Mutating a nanobody against Dictyoglomus ClpC

A helix-borne phenylalanine stands out at this site on the putative ATP-binding subunit ClpC of the Dictyoglomus Clp protease, possibly represented here by one domain. All structures and effects below are model predictions, and none has been checked by experiment.

Target: MKTLKFRSESIISSAEELVLSFSSPSMDAEHLLLSIINDKNNGACKILKKIGIDLGRIKAELERELKAQKTNQYDLSPISQKVFKILDYAQSFAKEMGKEIIDAEHLLLGILKESTSFASKLLLDNGVSIEKVLKEIKS

Starting nanobody: QVQLVESGGGLVQAEGSLRLSCLVSGDVRIFHVLGWYRQAPGKQREFVARINLGDRIAYADSVRGRFTISKDNSKKTLYLQMGSLQPEDTAVYYCRLQTTDDYWGQGTQVTVSS

Here is the predicted structure of the unmutated complex.
């Protein structure tokens, strides 16, 4: 089976830890975005800051949403279908940019492309779009 | 068009060992989760072990320390090494592949006699 390495493997691992700490039913886009923000020193955070996003506010909104979704049931499906779509999109963005390793900015683009998650809507409502992110990557 | 075929089940005495194999055929997406589940008669299917994204491993509490999950990417095979087997481990064991689609094998029977 093919294996693709993440440059940001710590982001995926931290997202798994967030699922446990919030007692979430599965890993979702919110955990990915929160993990990106908590990592701080990555291309996605740099882009969001240049766009003018208050990462502290986004973090607080994500944490509030995750606390509201808490469950007592341990999940048999550890990863939501939205996350698989996000990862496929992130891979496609990375390949279009000539990259073989998925970085945090590709994950951010994947979240925006999937478009249906609370995380995606939160970013869009704060003025983050695929076009703006791509513009910052190319500059 | 992914297919999963389990093998290695059988009858074993308590405290014995078995190794299950799951051959994965077809084109597997890069992002996937591979796992083992089991279903005892009259019970719901339950999680046993999985290899998550980034190859992180998780076990059900009931099998931690006794079972070991692994995979061989070149052979497209997922394994479950089961040690210290007890009668309560008797079940049909299923291989599962999760991507944007969800695939299950047909299962292999494991029977542990006292």
């Amino acid at each position: 089976m093919k294996t693709l390495k993440f440059r940001s493997e710590s982001i995926i691992s931290s997202a798994e830890e967030l699922v446990l700490s919030f007692s979430s039913p599965s890993m979702d886009a919110e955990h990915l975005l929160l993990s990106i923000i908590n990592d701080k020193n990555n291309g996605a955070c740099k882009i969001l800051k240049k766009i003018g996003i208050d990462l502290g506010r986004i973090k607080a909104e994500l944490e509030r949403e995750l606390k509201a979704q808490k469950t007592n049931q341990y999940d048999l499906s550890p990863i939501s279908q939205k996350v698989f779509k996000i990862l496929d999109y992130a891979q496609s963005f990375a390949k279009e940019m000539g990259k073989e390793i998925i970085d945090a900015e590709h994950l951010l683009l994947g979240i925006l492309k999937e478009s249906t998650s609370f995380a995606s809507k939160l970013l869009l409502d704060n003025g983050v779009s695929i076009e703006k992110v791509l513009k910052e990557i190319k500059s | 068009q992914v297919q999963l075929v389990e093998s290695g089940g059988g009858l074993v005495q308590a405290e014995g060992s078995l190794r299950l194999s799951c051959l994965v055929s077809g084109d597997v997406r890069i992002f996937h989760v591979l796992g083992w589940y089991r279903q005892a008669p009259g019970k719901q299917r339950e999680f046993v072990a999985r290899i998550n994204l980034g190859d992180r491993i998780a076990y059900a509490d009931s099998v931690r320390g006794r079972f070991t999950i692994s995979k061989d990417n070149s052979k497209k095979t997922l394994y479950l090494q089961m040690g210290s087997l007890q009668p309560e481990d008797t079940a049909v064991y299923y291989c599962r592949l999760q991507t944007t689609d969800d695939y299950w094998g047909q299962g292999t029977q494991v029977t542990v006699s006292s």

Numbering runs sequentially along each chain, not by an antibody scheme. That phenylalanine, target Phe84, joins Pro78, Ile79 and Leu87 in a hydrophobic patch, with acidic Glu16 and Asp88 also in the site. Below, mutated residues are the nanobody's and the residues they touch are the target's. Each mutant is compared with the parent sequence, the best design so far.

Mutant 1. Leucine in place of Val28 (CDR1) and lysine in place of Leu53 (CDR2) are predicted to destabilize the complex greatly. Val28 only grazes Met1, whereas Leu53 rests against Ile79 and Leu87. The mutant has no reliable pose, but a charge among those hydrocarbon side chains is a plausible cost.

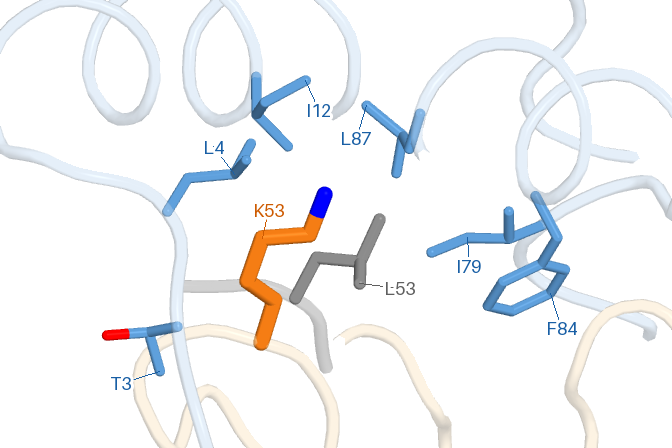
Lysine in place of Leu53 near target Ile79, Phe84 and Leu87, with the old side chain gray, the new one orange and target residues blue. These views use one predicted model apiece and draw its polar contacts as dashes; only those that persist from model to model count as bonds in the text.

Mutant 2. With valine in place of Ile30 and leucine in place of Phe31, both in CDR1, the modelled interaction gets weaker. Val30 keeps Leu4 and adds Lys2 and Thr3. Leu31 holds Leu87 and picks up Leu4 and Asp88, but loses the ring's contacts with Phe6, Gln91 and Ile102, suggesting that it fills this space less well.

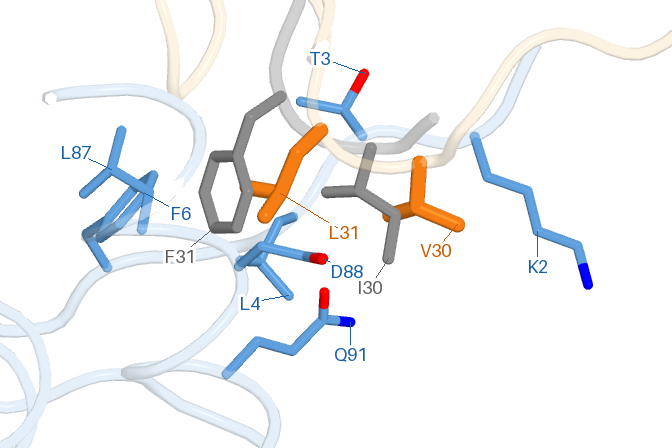
Leucine in place of Phe31 and valine in place of Ile30, with target Leu4, Phe6, Leu87 and Gln91.

Mutant 3. Leucine in place of Phe31, now with isoleucine in place of Val33 (CDR1), makes the modelled interaction much weaker. In the parent, Phe31 lies against Leu87 and Val33 against Phe84. No dependable pose emerges, so contacts cannot apportion the damage.

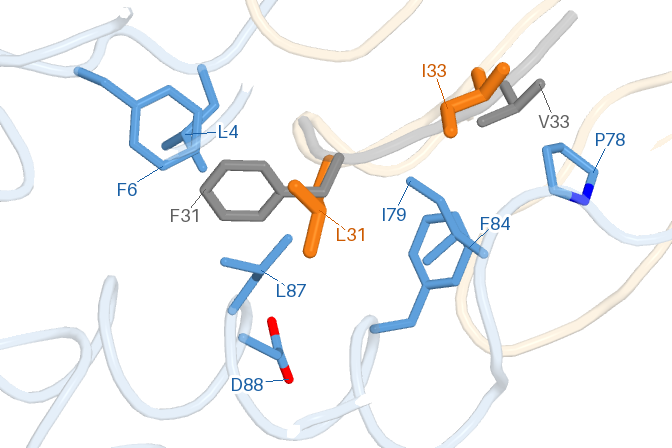
Leucine in place of Phe31 and isoleucine in place of Val33, with target Ile79, Phe84 and Leu87.

Mutant 4. Methionine in place of Leu53 and glutamine in place of Thr100 (CDR3) are predicted to destabilize the complex. Met53 adds Phe84 to its Ile79 and Leu87 contacts, while Gln100 keeps Lys85 but leaves Phe84. Nanobody Val33 also loses Phe84, and framework Tyr37 loses its hydrogen bond to the target's Leu76 backbone. These losses may outweigh the gain.

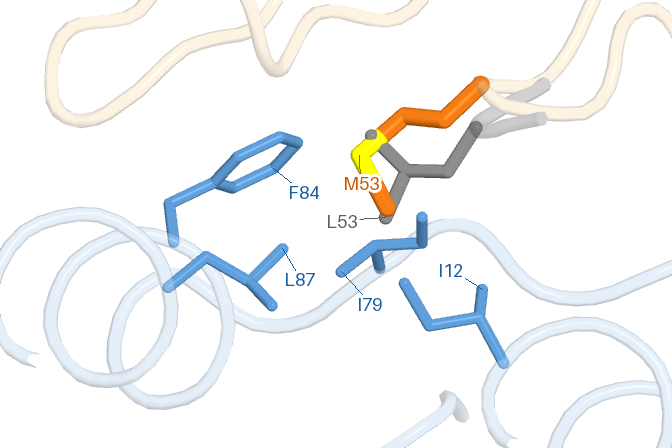
Methionine in place of Leu53, with target Ile79, Phe84 and Leu87.

Mutant 5. The modelled interaction weakens with valine in place of Ile30 and proline in place of Phe31. Val30 meets Lys2 and Leu4. Pro31 touches Leu4 and Leu87 but gives up Phe6, Gln91 and Ile102, as leucine did, again pointing to the reach of the aromatic ring.

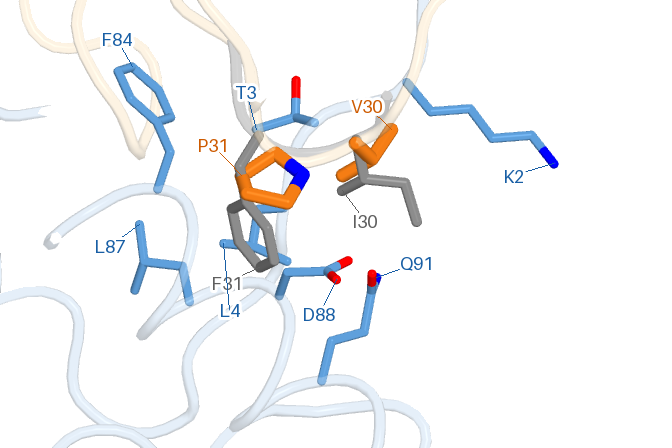
Proline in place of Phe31 and valine in place of Ile30, with target Leu4, Leu87 and Gln91.

Mutant 6. Serine in place of both Arg96 and Thr99 (CDR3) is predicted to stabilize the complex. Arg96's hydrogen bonds to Ser77 and the Leu76 backbone disappear, as does Thr99's backbone bond to Gln81. Ser96 makes no lasting contact, and Ser99 only brushes Gln81 and Phe84. The contacts do not explain the gain, but this becomes the parent sequence.

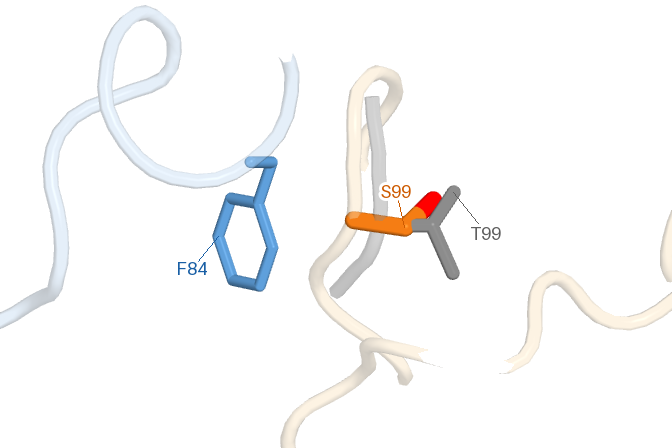
Serine in place of Thr99, with target Phe84.

Mutant 7. Phenylalanine in place of Gly54 (CDR2) and leucine in place of Gln98 (CDR3) leave the modelled interaction far weaker. Gly54 has no persistent partner, and Gln98 skims Pro78 and Phe84. Without a trustworthy pose for the mutant, the cause is unclear.

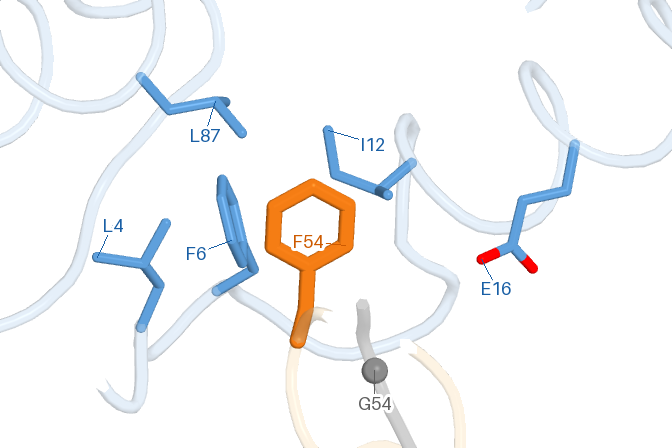
Phenylalanine in place of Gly54, with target Leu4, Phe6 and Ile12.

Mutant 8. With valine in place of Ile30, phenylalanine in place of Gly54 and leucine in place of Ile57 (CDR2), the modelled interaction gets stronger. Position 30 stays marginal and position 57 stays off the target. Phe54, however, now lies against Leu4, Phe6, Glu9 and Ile12, and nanobody Arg56 gains a hydrogen bond to target Ser13. Burying surface that glycine left uncovered is the likeliest benefit, though the same ring accompanied the loss in mutant 7. All three mutations are kept.

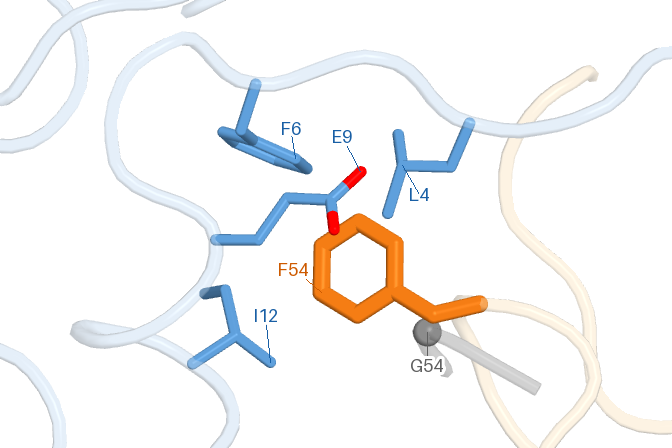
Phenylalanine in place of Gly54, with target Leu4, Phe6, Glu9 and Ile12.

Mutant 9. Tyrosine in place of Ser99 and glutamine in place of Asp102 (CDR3) are predicted to destabilize the complex severely. Tyr99 meets Phe84 and hydrogen-bonds to Asp88, while position 102 loses its faint touch on Gln81. Nanobody Thr100 gains a backbone bond to Gln81 but comes off Phe84 and Lys85. The bulky tyrosine may win its contacts by displacing the loop.

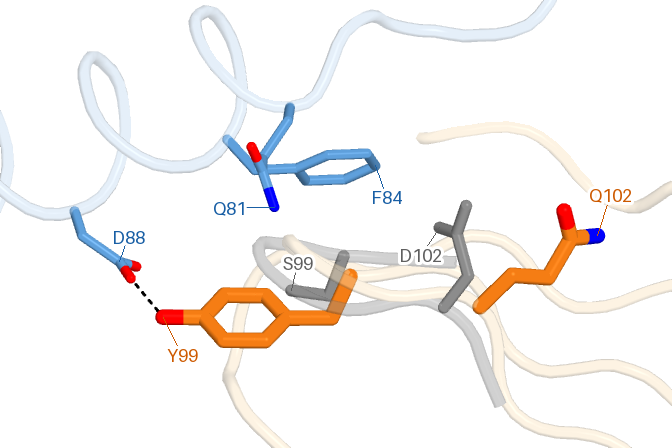
Tyrosine in place of Ser99 and glutamine in place of Asp102, with target Gln81, Phe84 and Asp88.

Mutant 10. Isoleucine in place of Val33 and lysine in place of Arg56 (CDR2) strengthen the modelled interaction. Valine reached only Phe84, whereas Ile33 also covers Pro78 and Ile79. Lys56 preserves the Glu16 salt bridge without the Ser13 hydrogen bond, and nanobody Phe54 loses Leu4. Fuller hydrophobic packing probably helps, though Ile33 did not rescue mutant 3, which lacked Phe31. Both mutations enter the parent sequence.

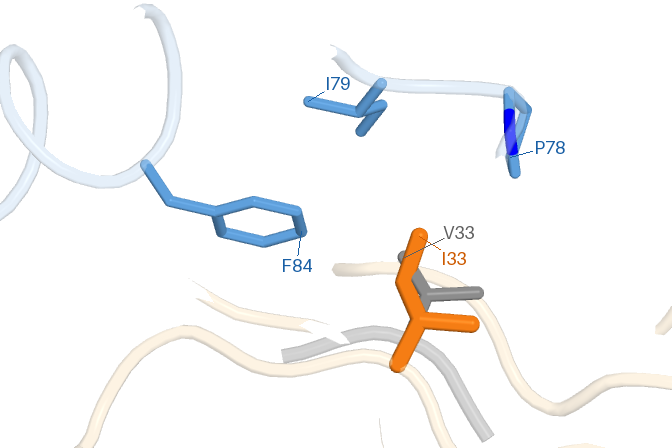
Isoleucine in place of Val33, with target Pro78, Ile79 and Phe84.

Mutant 11. A large destabilization is predicted for leucine in place of Ser99 with tyrosine in place of Asp102. Both original residues barely reach Gln81, and Ser99 also grazes Phe84. The mutant finds no convincing pose. Light contact need not mean room for larger side chains.

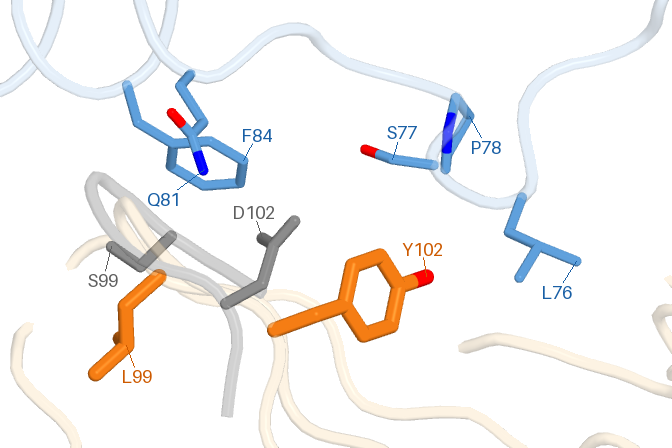
Tyrosine in place of Asp102 and leucine in place of Ser99, with target Pro78, Gln81 and Phe84.

Mutant 12. The modelled interaction gets much weaker with isoleucine in place of Val30 and alanine in place of Arg50 (CDR2). Ile30 packs against Leu4, where valine only brushed Gln91, but Ala50 loses arginine's contact with Pro78. Since earlier parents carried Ile30, uncovering the proline is the likelier cause.

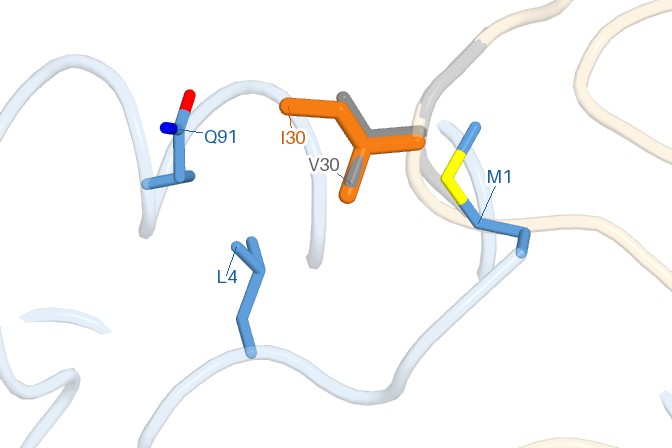
Isoleucine in place of Val30, with target Met1, Leu4 and Gln91.

Mutant 13. Isoleucine in place of Phe54 and lysine in place of Ser99 are predicted to be strongly destabilizing. The pair removes the ring from Glu9 and Ile12 and puts a long, charged side chain where serine skirted Gln81 and Phe84. With no reliable pose, either could be responsible.

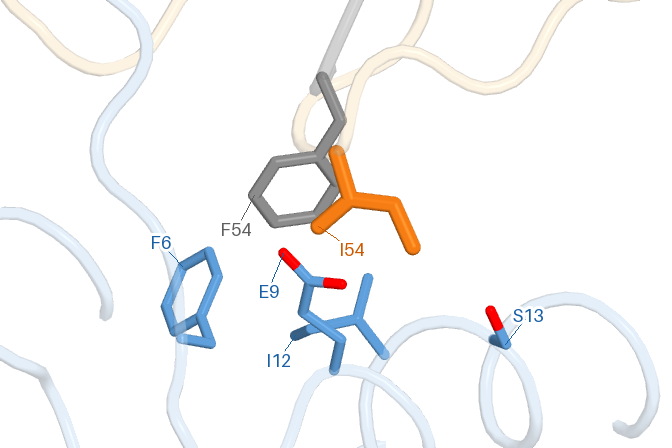
Isoleucine in place of Phe54, with target Phe6, Glu9 and Ile12.

Mutant 14. Glycine in place of Phe31, with isoleucine in place of both Arg50 and Phe54, weakens the modelled interaction. Gly31 abandons Leu87, Gln91 and Ile102, and Ile50 scarcely reaches Pro78. Ile54 keeps Glu9 and Ile12 and adds Phe6, so the packing lost at positions 31 and 50 seems more to blame. Framework Trp104 also leaves target Leu76.

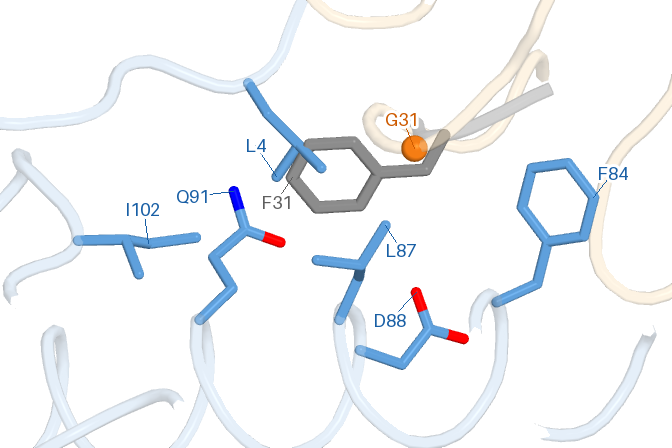
Glycine in place of Phe31, with target Leu87, Gln91 and Ile102.

Mutant 15. Leucine in place of Arg50 and tyrosine in place of Gln98 leave predicted stability about unchanged. Leu50 still covers Pro78, suggesting that hydrocarbon reach supplies much of arginine's value. Tyr98 trades a Ser77 hydrogen bond for packing across Leu76, Ser77 and Phe84, while nanobody Lys56 loses its salt bridge to target Glu16. Gains and losses may cancel, and the parent sequence stays.

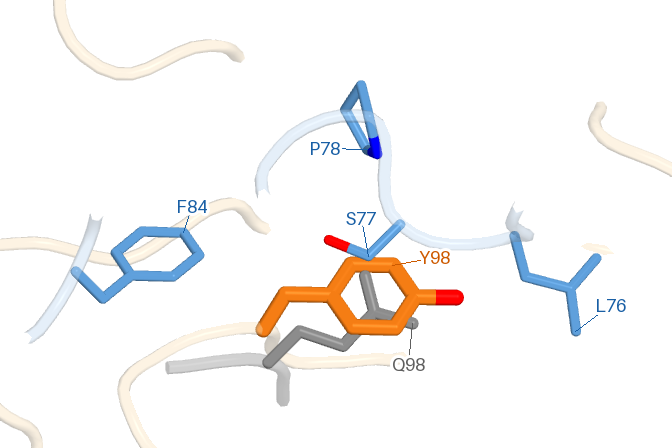
Tyrosine in place of Gln98, with target Leu76, Ser77 and Phe84.

Mutant 16. Leucine in place of both Asn52 (CDR2) and Gln98 is predicted to stabilize the complex. Leu52, like asparagine, hardly touches Glu16 and Pro78. Leu98 stays against Ser77 without glutamine's hydrogen bond. No new contact explains the gain, and Leu98 fared badly with the earlier parent and different partner mutation of mutant 7, so context appears to matter. Both leucines are carried forward.

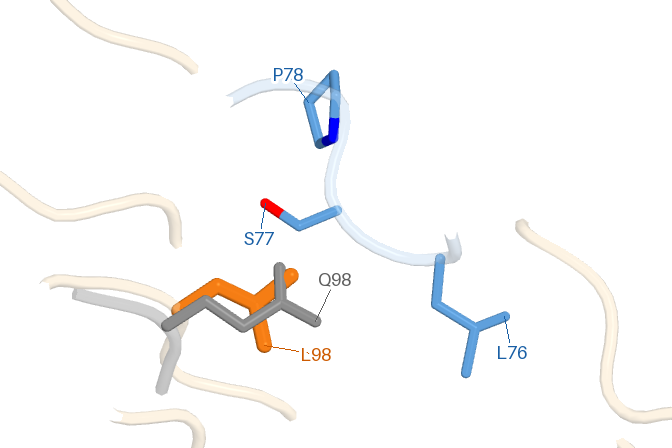
Leucine in place of Gln98, with target Leu76, Ser77 and Pro78.

Mutant 17. With arginine in place of Ile33 and leucine in place of Ser99, the modelled interaction becomes far weaker. No credible pose remains. A charge probably suits Ile33's niche among Pro78, Ile79 and Phe84 poorly, and the lightly touching Ser99 is again enlarged.

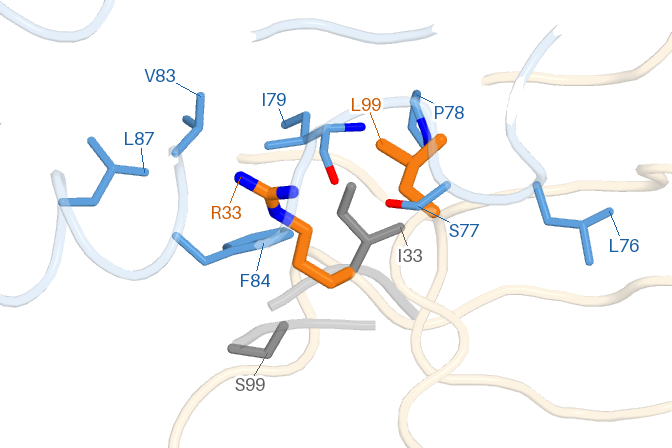
Arginine in place of Ile33 and leucine in place of Ser99, laid onto the parent's pose, with target Pro78, Ile79 and Phe84.

Mutant 18. Isoleucine in place of Arg29 (CDR1), phenylalanine in place of Ile33 and arginine in place of Thr100 are predicted to destabilize the complex sharply. Isoleucine cannot reproduce the Asp88 salt bridge, a ring may overfill the space beside Ile79 and Phe84, and arginine may repel Lys85, which threonine packed against. The pose is too uncertain to separate these possibilities.

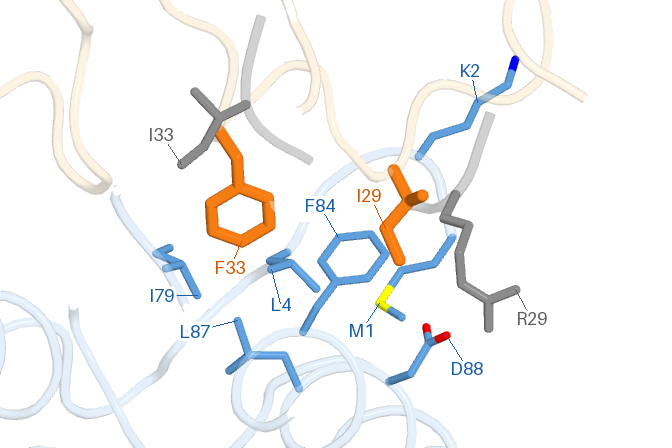
Phenylalanine in place of Ile33 and isoleucine in place of Arg29, with target Ile79, Phe84 and Asp88.

The best design is mutant 16, with a confidently modelled interface and a predicted interaction far stronger than at the start. It carries the mutations of mutants 6, 8, 10 and 16.

Final nanobody: QVQLVESGGGLVQAEGSLRLSCLVSGDVRVFHILGWYRQAPGKQREFVARILLFDKLAYADSVRGRFTISKDNSKKTLYLQMGSLQPEDTAVYYCSLLSTDDYWGQGTQVTVSS

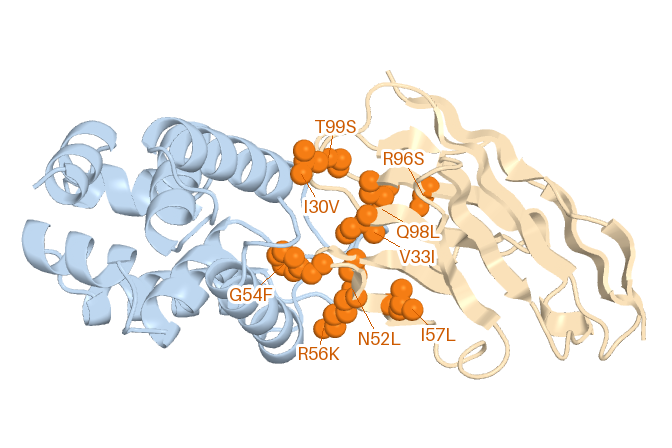
The final complex, with the target pale blue, the nanobody pale orange and side chains that differ from the start as orange spheres.

For this target, the predictions favor hydrophobic cover around its Phe84, though no mutation was tried alone. The nanobody's Phe31 supplies a ring against Phe84, Leu87, Gln91 and Ile102, and its Ile33 a medium-sized branched chain against Pro78, Ile79 and Phe84. Its Leu53 and Phe54 extend that cover to target Ile12. Position 50 appears to need enough reach to cover target Pro78, while framework Tyr37 and Trp104 hold target Leu76.

Charge is favored where it finds a partner: nanobody Arg29, Asp55 and Lys56 pair with target Asp88, Lys2 and Glu16, respectively. In CDR3, the models favor small residues at 96 and 99, leucine at 98 and threonine at 100. They argue against shrinking nanobody Phe31, placing charge at 33 or 53, or adding bulk at 33 beyond isoleucine or at 99 and 100.